# Reviewing a minibinder for a PUA domain-containing protein from Ferroplasma

A tyrosine on one of the target's helices stands out at this site, offering a ring to pack against and a hydroxyl for hydrogen bonding. The target is a PUA domain-containing protein from Ferroplasma, and the binder is a three-helix design of 72 residues. All structures and outcomes here are computed predictions, untested by experiment.

Target sequence: MSRHILSKKDYRAFMEKLEKFNIDGTSMANIEVETNKKNEVYYFSGKPIFYNGIPTLYLINYLKVKTYNVTVDNGAVPHIMNGSNLFAPGIIEMDMNIKKGDMVFIKNSEGLYIAIGKANEDSDVIMANKKGEAVEILHYLNDRIMKEF

Starting binder: GKKKEKEKKKYEKQILKFQAEIDKDIGEALVNLGFTEEEMKKYVEENLPDYSPKRKERYIKLFKEFKKEKNQ

Predicted structure:
Amino acid sequence: MSRHILSKKDYRAFMEKLEKFNIDGTSMANIEVETNKKNEVYYFSGKPIFYNGIPTLYLINYLKVKTYNVTVDNGAVPHIMNGSNLFAPGIIEMDMNIKKGDMVFIKNSEGLYIAIGKANEDSDVIMANKKGEAVEILHYLNDRIMKEF
Amino acid sequence: GKKKEKEKKKYEKQILKFQAEIDKDIGEALVNLGFTEEEMKKYVEENLPDYSPKRKERYIKLFKEFKKEKNQ
Repeated sequence: MSRHILSKKDYRAFMEKLEKFNIDGTSMANIEVETNKKNEVYYFSGKPIFYNGIPTLYLINYLKVKTYNVTVDNGAVPHIMNGSNLFAPGIIEMDMNIKKGDMVFIKNSEGLYIAIGKANEDSDVIMANKKGEAVEILHYLNDRIMKEF
Repeated sequence: GKKKEKEKKKYEKQILKFQAEIDKDIGEALVNLGFTEEEMKKYVEENLPDYSPKRKERYIKLFKEFKKEKNQ
């Protein structure tokens, strides 16, 4: 299976896929895709940016997505990297516009994005209560996806 | 599961490695676009405000190293 650059039609379709994750990918040109029986992977500048329907941490860190951000304390990071969902006490701050079900981009105190997840509640509810499971983690640093690259 | 302190240090190393990889990739892209050092510093302040001072410093250092390599 060889890697090839997206056609204009497929580029538009891919941008629509990214929009579902609240990601504006239109600054990227010459996106490549590689498909086999098991995997569909999109690449930009040689890095995997979209893996079997999930955006990767390479994409999020490259684009510096400025909305839907969640910042976690250093104590929460090892738990996320070990596959745990994000609990509210680990959150330092959240963008105020996050609603239940939104895709969110999780960064450490240094500004490095380490995970992508889905908010379990509106941000104001999460921050007011400061308890319970706040974000279901979908992709994280050191997960199976990251280990393939 | 919960891991020993040894695994915490492993995760810290992995984070630093990934951070360095990301900083290098962005820096290379900006050098390839022809950014000067002054333009790069402005870029960092305007577009990477969440970077800690230490990460901003490392970023500028990597940019300078890559730019020197390219201009030789």

That tyrosine, target Y58, meets F18, E21 and I22 on the binder's first helix. Each round modifies the baseline, the best design so far.

## Round 1: K8R and Q14F

On helix 1, K8 has no steady target contact, while Q14 hydrogen-bonds to target N142. Predicted binding after these swaps is far worse than the baseline's. No reliable pose emerges. Phenylalanine cannot keep that hydrogen bond, which may contribute.

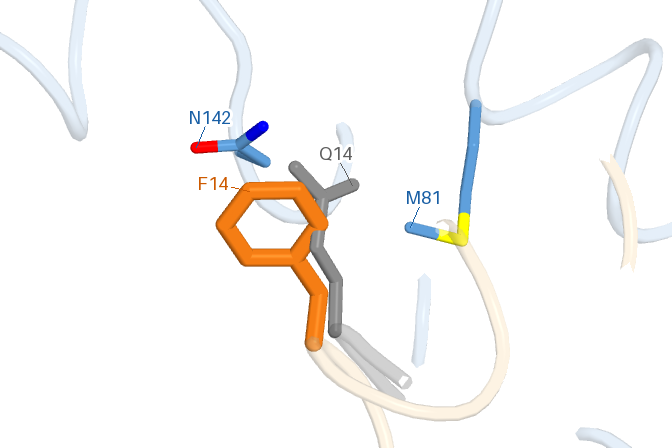
Q14F beside target M81 and N142, with the old side chain gray, the new one orange and target residues blue. Here and below, any dashes link polar atoms that lie close in one sampled model; the text goes by what most predictions agree on, which may be fewer bonds.

## Round 2: K3L and Q14K

K3, near the binder's N-terminus, has no lasting target partner, and Q14 bonds to target N142. Predicted affinity improves, and both swaps enter the baseline. L3 packs against target P78, H79 and N82, while K14 keeps the N142 bond and adds packing there. The new nonpolar contact plausibly helps, though neither swap is isolated.

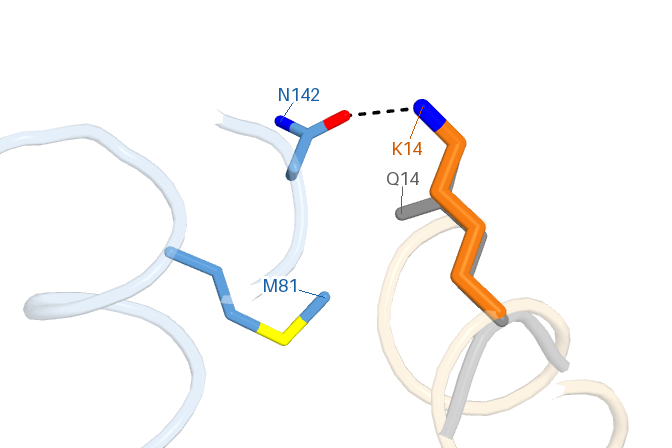
Q14K beside target M81 and N142.

## Round 3: L33E and P49S

Neither L33 on helix 1 nor P49 in the loop before helix 3 steadily touches the target. The variant is predicted to hold on more tightly and becomes the baseline. The new residues make no steady contact either, but binder D25, N47 and D50 gain polar links to target Y58, K66 and K64, respectively, while E21 leaves Y58. The benefit may be indirect.

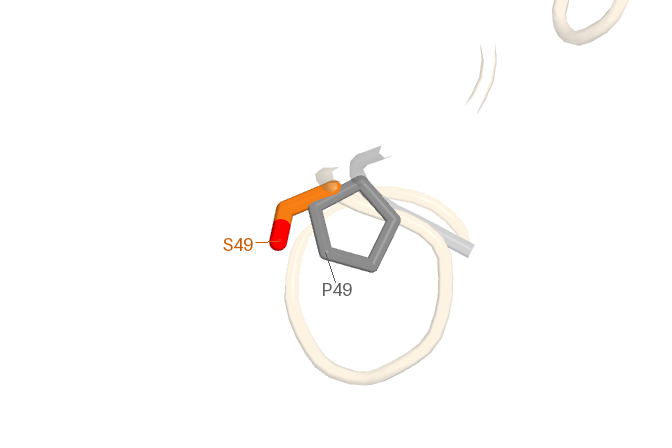
P49S, with no target residue close enough to draw.

## Round 4: N47H and R55A

The backbone of N47, on helix 2, bonds to target K66. R55, on helix 3, bonds to the backbone of target E110 and G111 and rests against L112. The pair is a large loss for predicted binding. H47 packs against target K64, A55 loses the arginine's contacts, and binder S52 loses its E110 bond. Alanine's lack of reach and side-chain donors is a likely cause.

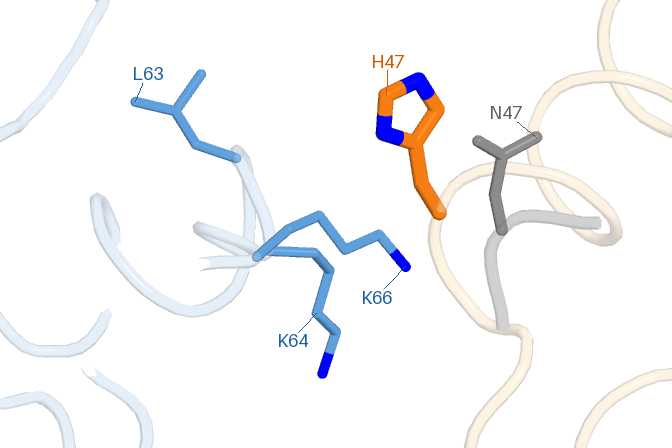
N47H beside target L63, K64 and K66.

## Round 5: E28Q, N47H and K67L

Of these helical positions, only N47 engages the target, through its backbone bond to K66. The model reports improved binding, and all three swaps carry forward. H47 keeps that bond, Q28 and L67 stay off the interface, and binder S52 and R55 gain contacts with target E110. Credit cannot be divided, but the previous loss now points toward R55A.

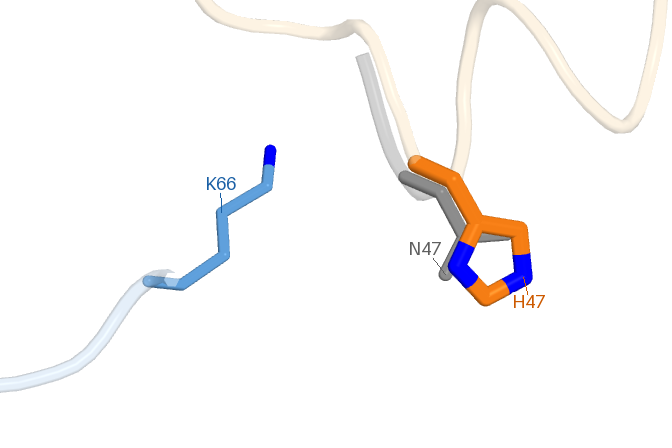
N47H beside target K66.

## Round 6: Q19L and Y43F

Q19 on helix 1 lies against target L112, while Y43 on helix 2 has no steady target partner. Computed binding falls far below the baseline's. The binder cannot be placed confidently, so contacts offer no explanation.

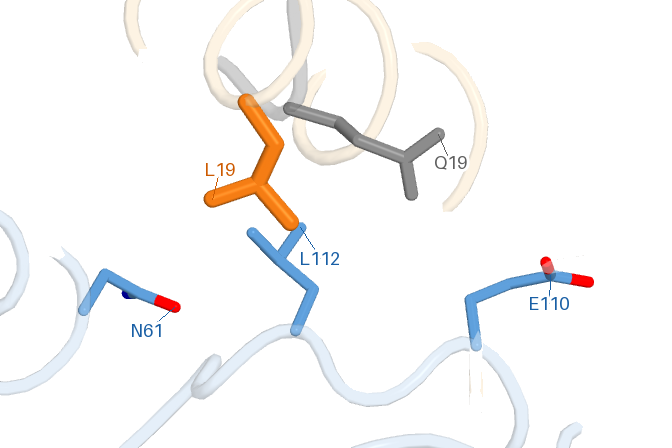
Q19L, laid onto the earlier design's pose, near target N61, E110 and L112.

## Round 7: K9N, Y43F and R55A

K9 and Y43 sit outside the interface, whereas R55 grips the target loop from E110 to L112. Predicted affinity worsens sharply. None of the new residues engages the target, and binder S52 loses its backbone bond and packing with E110. Arginine may brace the neighboring binder loop as well as making its own contacts.

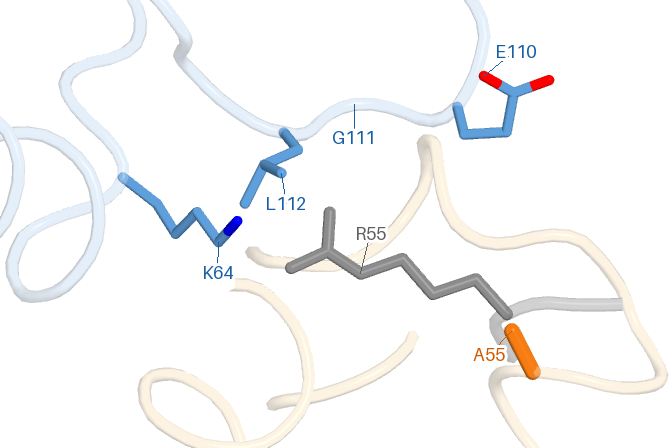
R55A beside target K64, E110, G111 and L112.

## Round 8: Y11E, F18Y and E21I

Along helix 1, Y11 covers target P78, M81 and N142 and bonds to N82. F18 nestles among target L57, Y58, L112, L141 and M146, and E21 forms a salt bridge with target K47. The variant is expected to hold on far more loosely, and its pose is uncertain. Putting charge or a hydroxyl against nonpolar surfaces could be costly, as could removing the salt bridge.

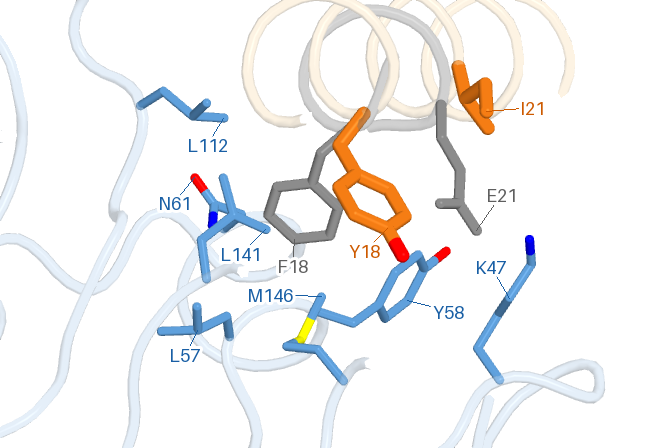
F18Y and E21I, laid onto the earlier design's pose, near target K47, L57, Y58, L112, L141 and M146.

## Round 9: E7G, F35Y and H47N

E7 on helix 1 and F35 in the following loop lack steady target contacts, while H47's backbone bonds to target K66. Together the swaps are a loss for modelled binding. G7 and Y35 remain unengaged, and N47 only grazes K66. That fading contact, or glycine loosening the helix, could be responsible.

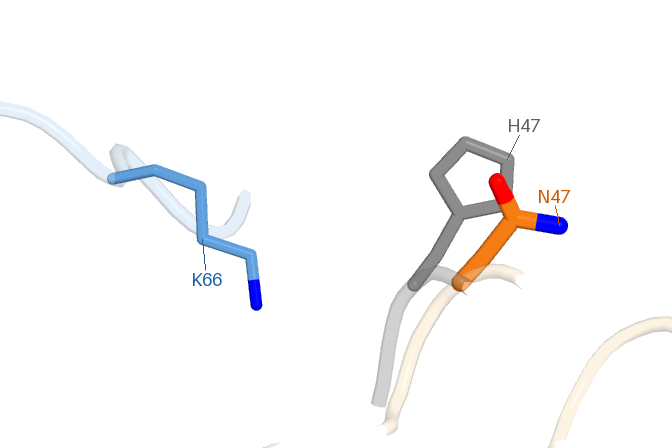
H47N beside target K66.

## Round 10: L48I and Y59F

Loop residue L48 leans on target K64, and Y59 on helix 3 has no steady target contact. The model returns improved binding, so both swaps join the baseline. I48 still meets K64, F59 stays off the interface, and binder E46 gains a backbone bond to target K66. A small local adjustment may explain the gain.

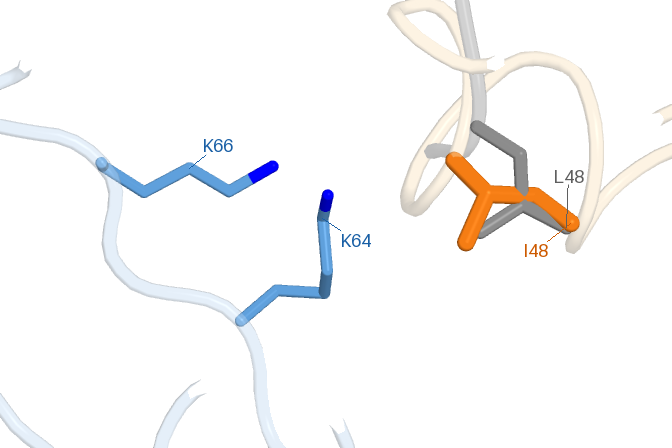
L48I beside target K64 and K66.

## Round 11: L3F and K14D

L3 covers target P78, H79 and N82, and K14 bonds to target N142. Predicted binding is worse than the baseline's. F3 loses the packing, while D14 still bonds to N142 and packs there. The ring may fit poorly, although the charge reversal could also matter.

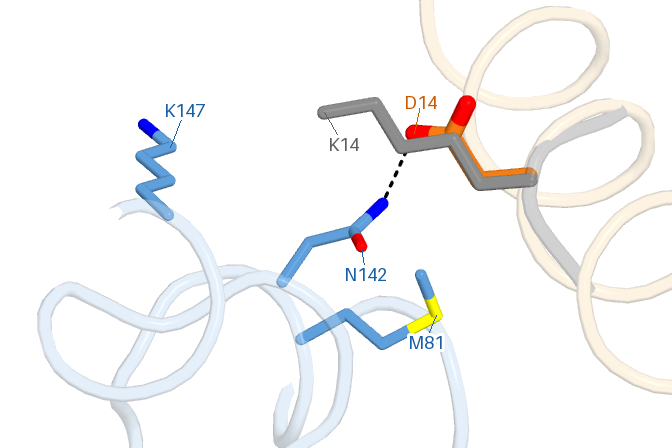
K14D beside target M81, N142 and K147.

## Round 12: I22V and R55F

I22 touches target Y58 and N61, and R55 holds the target's E110 loop. Computed affinity worsens. The shorter V22 retains only N61, while F55 packs against E110 without hydrogen bonds. Either loss could count. The drop is milder than in the R55A rounds, perhaps because the ring preserves some packing.

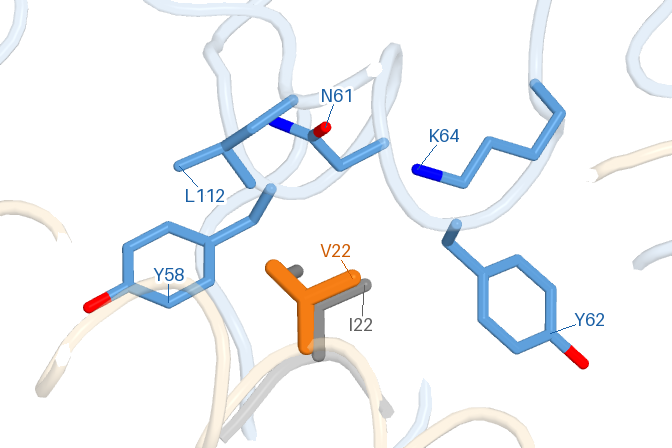
I22V beside target Y58, N61, Y62, K64 and L112.

## Round 13: Q19L, R55A and E65K

Q19 and R55 both touch target L112, with R55 also bonding to the adjacent backbone. E65 on helix 3 has no steady target partner. The binder is predicted to hold on far more loosely. L19 keeps the L112 contact, but A55 and K65 engage nothing, and binder S52 loses its backbone bond to target E110. The missing arginine is again the likeliest cause.

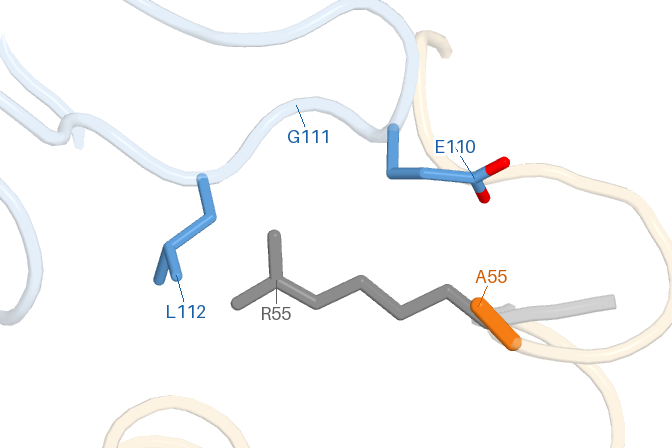
R55A beside target E110, G111 and L112.

## Round 14: F35Y and D50E

F35 is outside the interface, while loop residue D50 forms salt bridges with target K64 and K107. The pair is a loss for predicted binding. Y35 stays unengaged, and E50 pairs with target K66 instead and touches G111. With charge unchanged, the longer acid may suit this spot less well, though F35Y also features in an earlier loss.

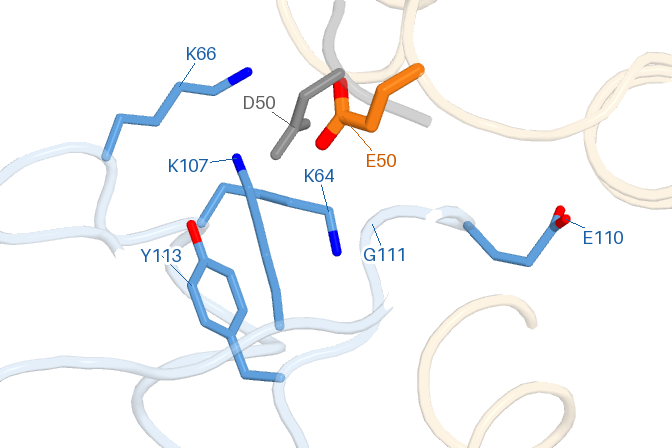
D50E beside target K64, K66, K107 and G111.

## Round 15: I48L and E57K

I48 rests against target K64, and E57 on helix 3 has no steady target contact. The model shows essentially unaltered binding, so the baseline stays. Neither new residue holds a contact, and binder E46 loses its bond to target K66. That bond and the packing at position 48 therefore seem dispensable, which weakens the explanation for round 10.

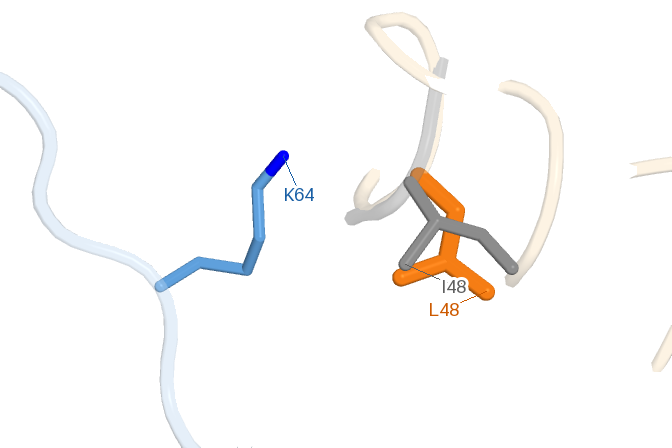
I48L beside target K64.

## Round 16: Y11R and D50Y

Y11 sits on target P78, M81 and N82, and D50 pairs with target K64 and K107. Predicted binding is far worse than the baseline's. The pose shifts, and neither replacement finds a steady partner. Losing aromatic packing and charge pairing together probably unseats the binder.

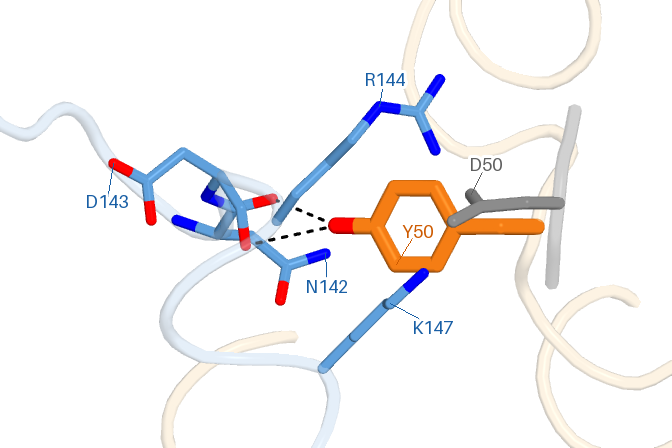
D50Y, with the old binder laid onto the new pose, near target N142, D143, R144 and K147.

## The resulting design

The best design comes from round 10 and carries K3L, Q14K, E28Q, L33E, N47H, L48I, P49S, Y59F and K67L. It is predicted to bind far better than the start, with a confidently modelled interface.

Final binder: GKLKEKEKKKYEKKILKFQAEIDKDIGQALVNEGFTEEEMKKYVEEHISDYSPKRKERFIKLFKEFLKEKNQ

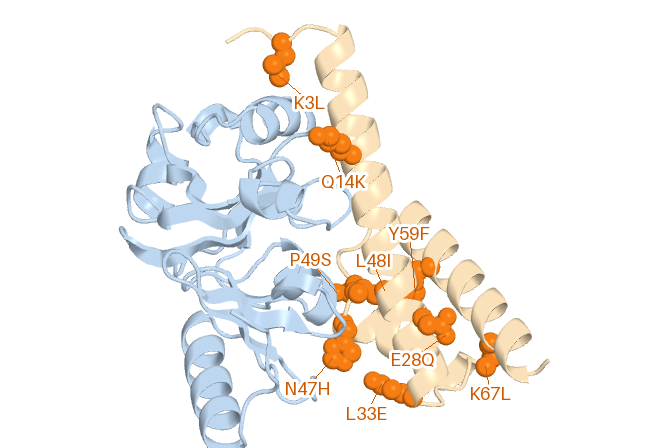
The final complex, with the target pale blue, the binder pale orange and side chains that differ from the start as orange spheres.

## What this target wants

Every round combines swaps, so preferences at single positions are inferences. Along binder helix 1, the predictions favor aromatic Y11 against target P78 and M81, nonpolar F18 in the hydrophobic pocket, and I22 reaching target Y58, flanked by I15 and I26. Acidic E21 and D25 complement target K47. Leucine at binder position 3 and a hydrogen-bonding lysine at 14 are favored together.

Further along the binder, the predictions favor a short acid at 50 for target K64 and K107, serine at 52 for target E110 and, most consistently, arginine at 55 for the backbone of target E110 and G111. They argue against replacing that arginine and, more tentatively, against charge at 11, added polarity at 18, leucine at 19, phenylalanine at 3 or 14, and longer side chains at 50.